Varying a helical minibinder against a Pseudomonas DUF7673 protein

An arginine stands out at one end of the binding site on the DUF7673 domain-containing protein from Pseudomonas. Its long side chain offers a binder both a hydrocarbon stem to lean on and a charged tip for polar partners. Much of the remaining site is made of leucines and aromatic rings.

Target sequence: MPQAQPAGEKNLFDALVQYQCAQTSKELLEAGPRALARLVPIALREAGESRVVGRFLLGLHDAQAHPFALTDLRSLDIGVFEDCLCVLYLAFLNERAVQNYLPRGRMIFNQLREYWA

Starting minibinder, 80 residues: NSLRQILMIARRLAQILRFLIIIINIKIAILEQTGEPGAEERIAKLEAKKRWVERQLEEVEEEVAELEVEVAEEEAAEGN

Predicted complex (target, then binder):
């Protein structure tokens, strides 16, 4: 067990870093469900960006079954890429599964598996 | 997308992944300080998430390095 940290300077520094990170995390987590709602229609089309977005979402849902290299996001339109970043934060910062932010999320992810798995 | 735009995207992705690592480390530190029941299991899950992010970051940083070379080569060719 690590020894208790002495007070003062270290606790204040950690609190400032935690506050700053919490503010950024809050903003991204608030944007995440809206970004996800925008990405789903894109992923359910059979257009140029649809495969990348669909496989990204499947990878967040189940990384073992659907490995996804985040470098593949580089081909996306910048607005779509920014939405993917918001959803990435949502998926990694919350314990709630990504499909549970969507109405009919299980049905949507079944469709994504049929298209892009 | 142009090579410059692709490079900008890759750099932004690397920055976001570094930020996630910082956030995960803060969550781990809080759990270690509070010592509540179940903290060890939650820490292990956070460490697995961190390892995944670190592997992605390695790949992204390699891509950034390759893109920086390609952009430099494109700029040299445009100067001719």
């Amino acid at each position: 067990m690590p020894q208790a940290q002495p007070a003062g300077e270290k606790n204040l520094f950690d609190a400032l870093v935690q506050y700053q990170c919490a503010q950024t995390s809050k903003e991204l987590l608030e944007a995440g469900p809206r970004a996800l709602a925008r990405l789903v229609p894109i992923a359910l089309r059979e257009a140029g960006e649809s495969r990348v977005v669909g496989r990204f979402l499947l990878g967040l849902h189940d990384a073992q079954a659907h490995p996804f290299a985040l470098t593949d996001l580089r081909s996306l339109d910048i607005g779509v890429f920014e939405d993917c970043l918001c959803v990435l934060y949502l998926a990694f910062l919350n314990e709630r599964a990504v499909q549970n932010y969507l109405p009919r999320g299980r049905m949507i992810f079944n469709q994504l598996r049929e298209y892009w798995a | 997308n142009s090579l410059r735009q692709i490079l900008m995207i890759a750099r932004r992705l690397a920055q976001i992944l570094r930020f996630l690592i910082i956030i995960i480390n803060i969550k781990i530190a809080i759990l270690e300080q509070t010592g509540e029941p179940g903290a060890e299991e939650r820490i292990a899950k956070l460490e697995a998430k961190k390892r995944w992010v670190e592997r992605q970051l390695e790949e992204v940083e390699e891509e950034v390095a390759e893109l920086e070379v390609e952009v430099a080569e494109e700029e040299a060719a445009e100067g001719n």

All structures and binding changes described here were predicted by computer, and none was measured in a laboratory.

The starting binder met the target with two helices. The first ran from the target's R74 across F81, L85 and Y89 to C21, and the second returned past the target's F92, L70 and T71. Each step mutated the binder and was compared with the running best, which was replaced only when predicted binding improved.

Step 1 made the mutation I9->L in the first helix, where isoleucine lay against the target's R74, I78 and F81. The change was predicted to improve binding and was carried forward. Leucine touched the same residues, so the contacts did not explain the gain, although its shape may have fitted a little differently among them.

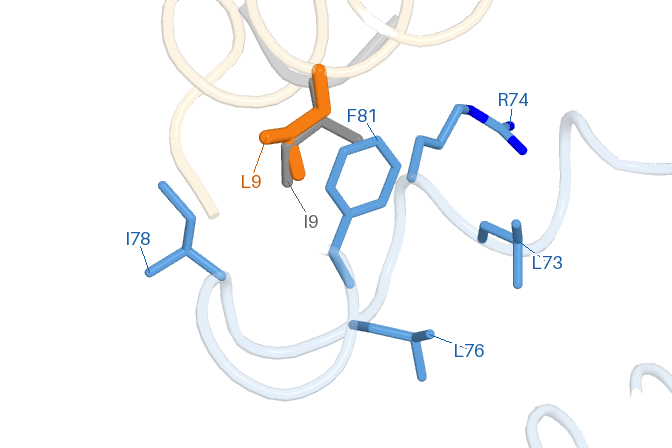
I9->L, with the old side chain in gray, the new one in orange and target residues, including R74, I78 and F81, in blue. Here and below, any dashes link polar atoms that lie close in one sampled model; the text goes by what most predictions agree on, which may be fewer bonds.

Step 2 introduced E59->M in the second helix, replacing a glutamate that only grazed the target's T71. The modelled interface improved, and methionine was kept. It merely brushed the target's A69 and T71, while the binder's K27 came to rest on the target's L93. Removing a charge at the rim may have helped, but such light contacts left the cause uncertain.

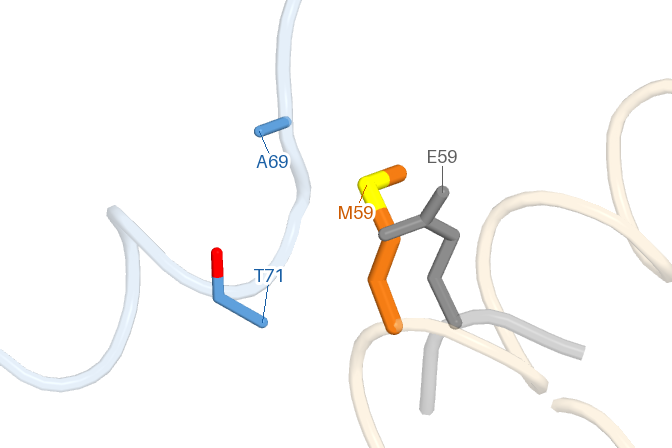
E59->M beside the target's A69 and T71.

Step 3 tried K27->Y. This first-helix lysine leaned on the target's L93 and hydrogen bonded to its backbone. The mutation was predicted to destabilize the complex severely and was discarded. Tyrosine instead met the target's C21 and hydrogen bonded to S25, while far away the binder's N1 lost its bond to the backbone of the target's R74. The bulky ring may have shifted the whole binder.

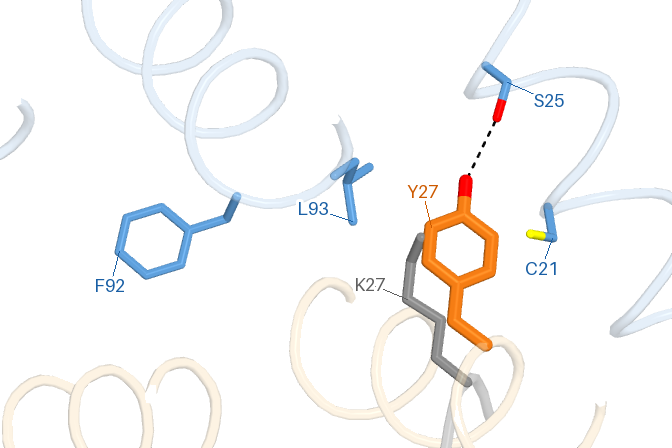
K27->Y with the target's C21, S25, F92 and L93.

Step 4 made L9->V, shortening a leucine then in contact with the target's I78 and F81. Predicted binding was essentially unchanged, so leucine stayed. Valine touched the target's R74 and F81, apparently preserving enough nonpolar contact. Because valine branches near the backbone as isoleucine does, that branching alone could not account for step 1.

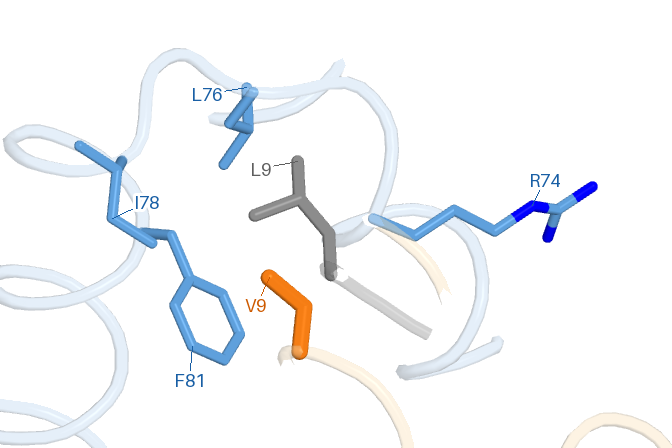
L9->V among the target's R74, L76, I78 and F81.

Step 5 tested I6->V near the start of the first helix, where isoleucine rested on the target's R74. The modelled interface held steady, and the mutation was not adopted. Valine reached the same arginine, suggesting that isoleucine's extra carbon contributed little.

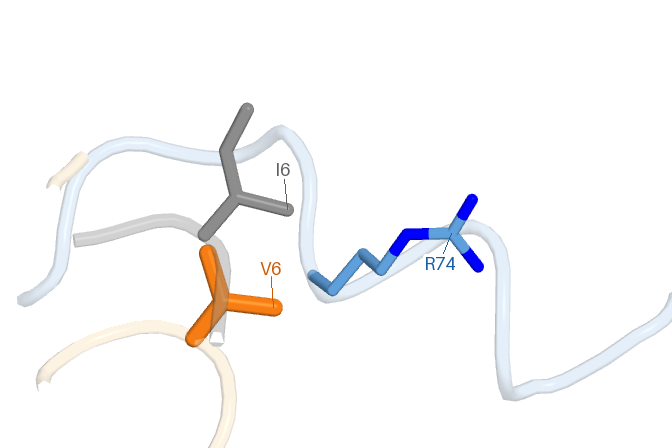
I6->V next to the target's R74.

Step 6 combined I6->Q with W52->Y. The isoleucine lay on the target's R74, and the tryptophan, in the second helix, touched the target's A63, L70 and F92. The pair was predicted to stabilize the complex, and both entered the running best. Glutamine kept the contact with R74 and added a hydrogen bond to it, while tyrosine retained A63 and F92 but gave up L70. The binder's K27 loosened its hold on the target's L93. An amide oxygen suits an arginine's tip, and a smaller ring may have fitted more easily, but neither mutation was tested alone.

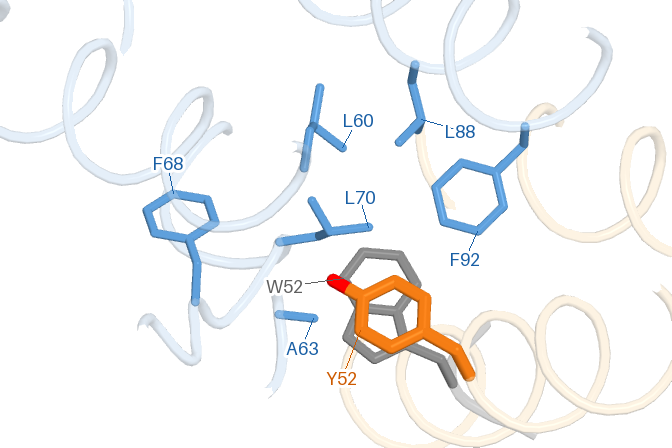
W52->Y with target residues including A63, L70 and F92.

Step 7 made K27->M, at a lysine that now only skimmed the target's L93. Predicted binding hardly moved, and lysine remained. Methionine made equally faint contact, so a flexible side chain seemed acceptable here with or without a charge.

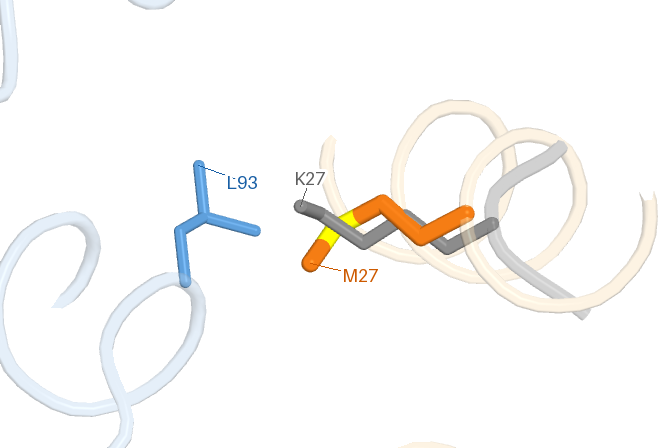
K27->M near the target's L93.

Step 8 paired R12->K with Q56->G. The first-helix arginine formed a salt bridge with the target's E82 and lay across F81 and L85. The second-helix glutamine touched the target's L70 and hydrogen bonded to the backbone of F68 and L70. The modelled interface deteriorated sharply, and both mutations were dropped. Lysine kept the salt bridge and F81 but lost L85, while glycine lost the hydrogen bonds and scarcely reached L70. Glycine also tends to weaken helices, although either mutation could have contributed to the decline.

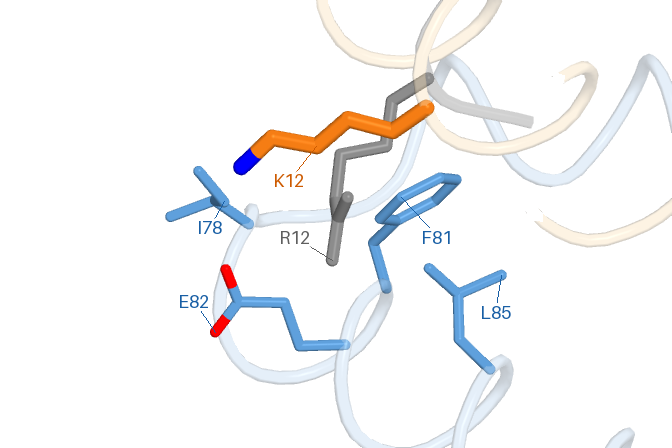
R12->K facing the target's I78, F81, E82 and L85.

Step 9 brought together L9->M and Q56->I. The leucine sat among the target's R74, I78 and F81, and the glutamine held the target's backbone at F68 and L70. The complex was predicted to be about as stable as before, and neither mutation was kept. Methionine retained leucine's partners. Isoleucine could not make the hydrogen bonds but touched the target's L70 and F92, and the binder's M8 and L17 gained contact with the target's I78 and F92, respectively. In this particular combination, added nonpolar contact may have offset the lost bonds.

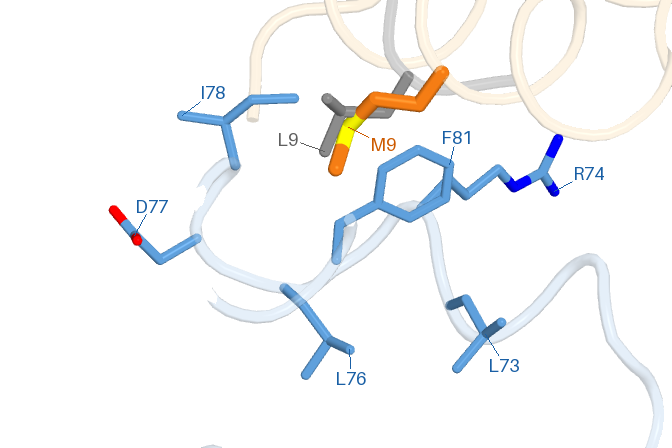
L9->M with target residues including R74, I78 and F81.

Step 10 introduced I26->M and V53->R. The first-helix isoleucine touched the target's Q18 and C21, and the second-helix valine sat against the target's F92. The pair was predicted to impair binding greatly and was rejected. The binder could not be placed on the target reliably, so there were no new contacts to interpret. Forcing a long, charged arginine into a nonpolar spot was a plausible cause, but the methionine could not be ruled out.

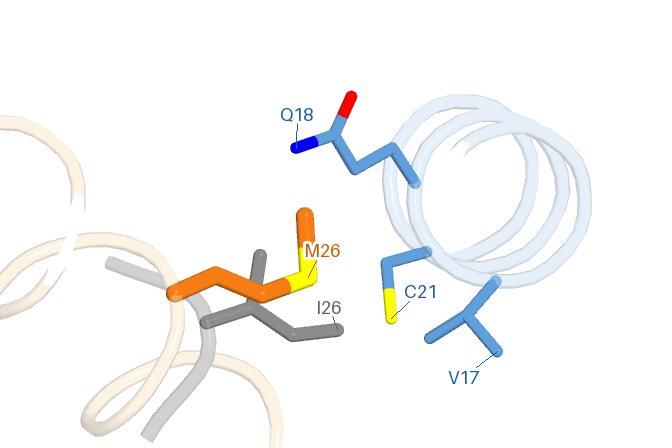
I26->M with the target's V17, Q18 and C21.

Step 11 tried L9->F, putting a ring where leucine met the target's R74, I78 and F81. The modelled interface was neither better nor worse, so leucine stayed. Phenylalanine kept the same neighbors, while contacts elsewhere were both gained and lost. This patch appeared to accept a larger hydrophobic side chain without rewarding it.

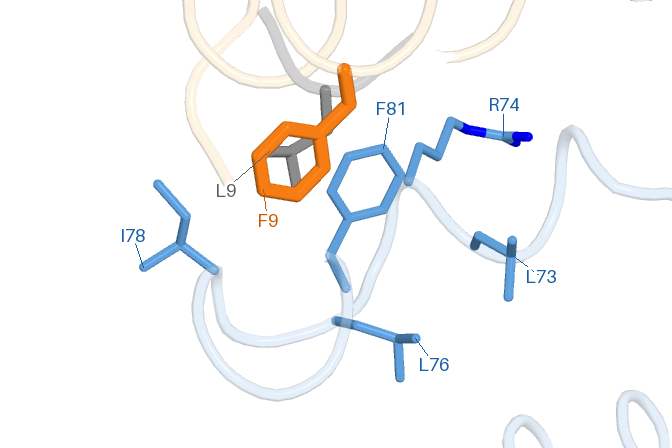
L9->F beside target residues including R74, I78 and F81.

Step 12 trimmed two first-helix side chains with F19->G and I23->A. The phenylalanine lay against the target's T24 and Y89, and the isoleucine against the target's L93. Together the mutations were predicted to improve binding, and both were carried forward. Glycine made only glancing contact with the target's C21 and Y89, and alanine still reached L93. The binder's backbone at I16 and L20 now hydrogen bonded to the target's Y89, and the binder's I22 met the target's C21. Less bulk probably let the helix settle closer, though the share due to each mutation was unknown.

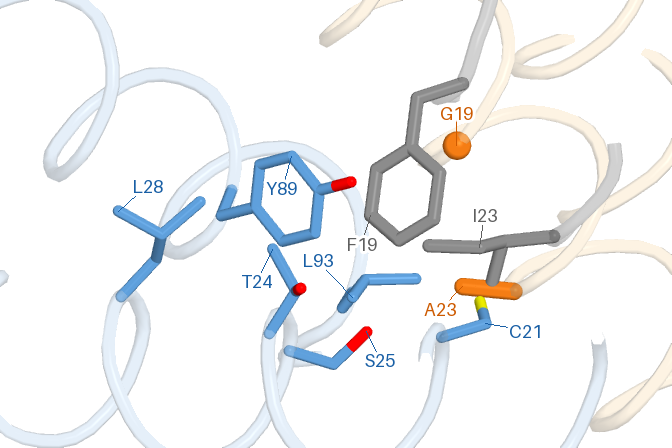
F19->G and I23->A opposite target residues including C21, T24, Y89 and L93.

Step 13 combined N1->M with R12->A. The asparagine, at the binder's N-terminus, hydrogen bonded to the target's backbone at R74, S75 and L76. The arginine paired with the target's E82 and covered F81 and L85. The mutations were predicted to destabilize the complex greatly and were set aside. Methionine touched S75 without hydrogen bonding, and alanine kept only F81. Losing polar anchors at both positions was the likely reason, but their effects could not be separated.

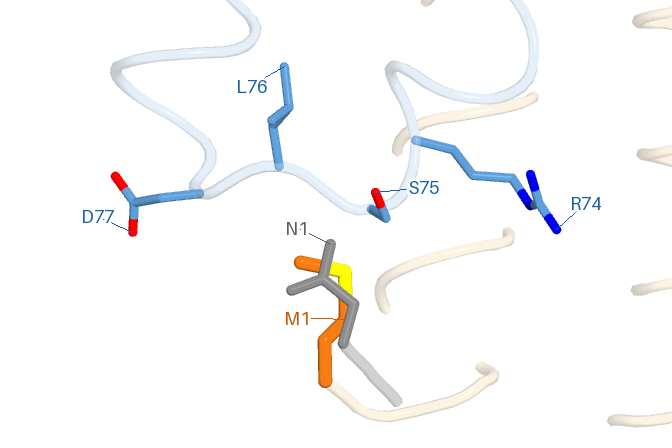
N1->M alongside the target's R74, S75, L76 and D77.

Step 14 made K49->Y in the second helix, where lysine lay along the target's F92. Predicted binding stayed level, and lysine was retained. Tyrosine also touched F92, suggesting that a ring and a lysine's hydrocarbon stem served similarly. New contacts elsewhere, including a salt bridge from the binder's K27 to the target's E95, brought no net benefit.

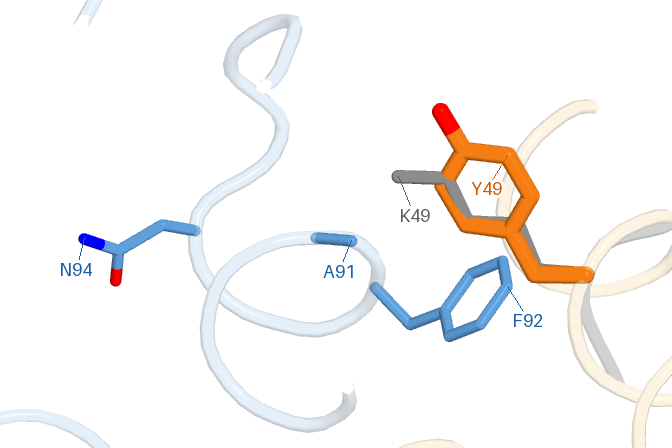
K49->Y near the target's A91, F92 and N94.

Step 15 tested Y52->F, removing the hydroxyl from a ring that touched the target's A63 and F92. The modelled interface fared about the same, so tyrosine remained. Phenylalanine kept F92 but not A63, and the binder's L20 gained contact with the target's L88. The hydroxyl therefore seemed dispensable.

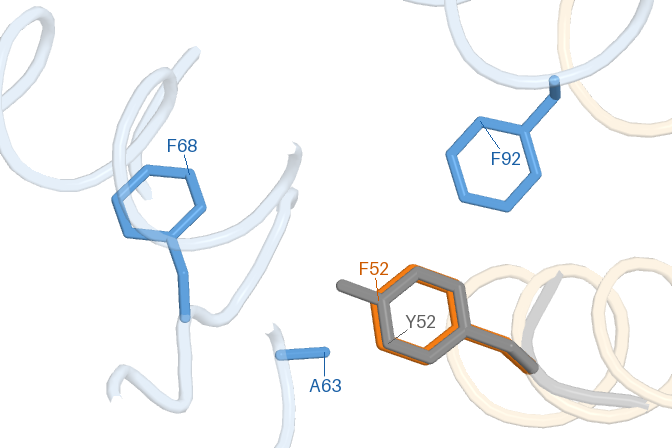
Y52->F with the target's A63, F68 and F92.

Step 16 joined L9->V to Q56->L. The leucine at position 9 contacted the target's R74, I78 and F81, and the glutamine bonded to the target's backbone at F68 and L70. The pair was predicted to impair binding severely and was not kept. Valine lost I78, the new leucine touched L70 without hydrogen bonds, and the binder's N1 lost its bonds to the target's S75 and L76. Since L9->V had been neutral in an earlier design, suspicion fell mainly on position 56.

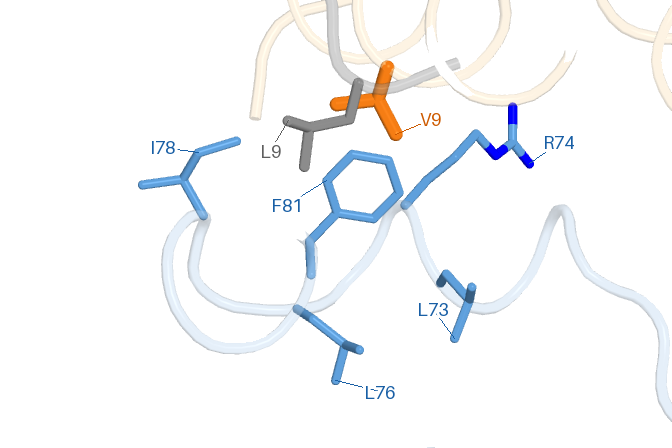
L9->V with target residues including R74, L76, I78 and F81.

Step 17 introduced E63->M, replacing a second-helix glutamate that formed a salt bridge with the target's R74. The predicted stability of the complex was little altered, and glutamate stayed. Methionine rested on the target's T71 and R74, so nonpolar contact may have made up for the lost charge pair.

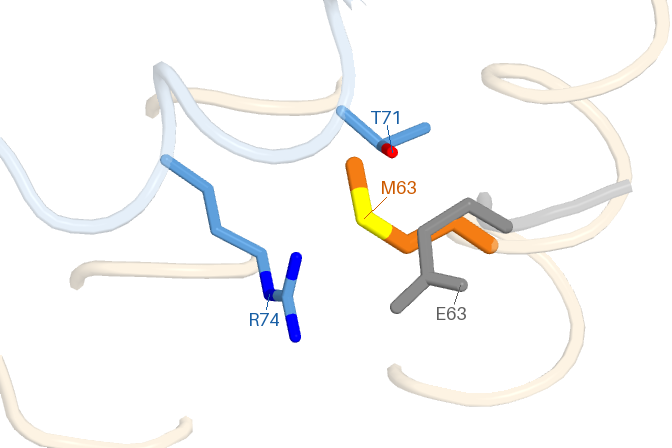
E63->M beside the target's T71 and R74.

Step 18 made Q56->I alone, at the glutamine that held the target's backbone at F68 and L70. The modelled interface deteriorated greatly, and the running best stood. Isoleucine touched L70 but made no hydrogen bonds, the binder's L17 lost contact with the target's L70, and the binder's E63 no longer lay against the target's R74. Unlike in step 9, isoleucine did not reach the target's F92. The lost bonds probably went uncompensated here, perhaps because this variant lacked methionine at position 9 or had smaller residues at 19 and 23.

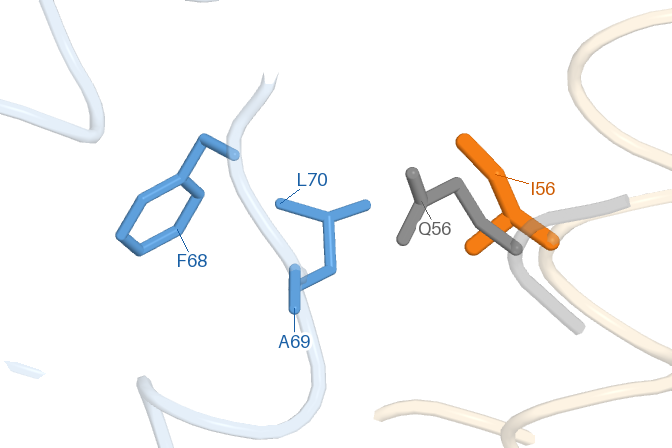
Q56->I facing the target's F68, A69 and L70.

The overall best design emerged from step 12 and carried I6->Q, I9->L, F19->G, I23->A, W52->Y and E59->M. It was predicted to bind far better than the starting design, and its interface was modelled with confidence.

Final sequence: NSLRQQLMLARRLAQILRGLIIAINIKIAILEQTGEPGAEERIAKLEAKKRYVERQLEMVEEEVAELEVEVAEEEAAEGN

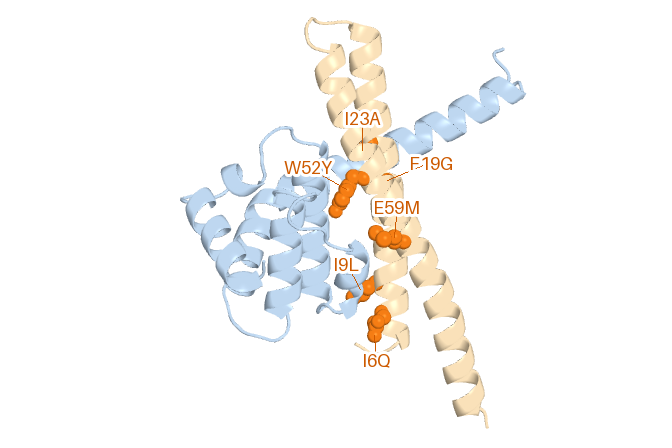
The whole final complex, with the target in pale blue, the binder in pale orange and the side chains that differ from the start as orange spheres.

Against this target, the predictions favored a nonpolar core held in place by polar anchors. The binder's L13, I16, L17, L20 and V53 covered the target's L70, F81, L85, Y89, F92 and L93, although none of them was varied alone. The best-supported anchor was glutamine at binder position 56, bonding to the target's backbone. Paired mutations also argued for keeping asparagine at position 1 and arginine at 12, opposite the target's E82.

Elsewhere on the binder, the predictions favored leucine over isoleucine at 9, with valine and phenylalanine tolerated, and methionine over glutamate at 59. They favored glutamine at 6 together with a single aromatic ring at 52, and small residues at 19 and 23 together, facing the target's Y89 and L93. Binder positions 49 and 63 accepted the uncharged replacements tried. The changes to avoid were tyrosine at 27, arginine at 53 combined with methionine at 26, and stripping the polar anchors of their bonds without compensating contact.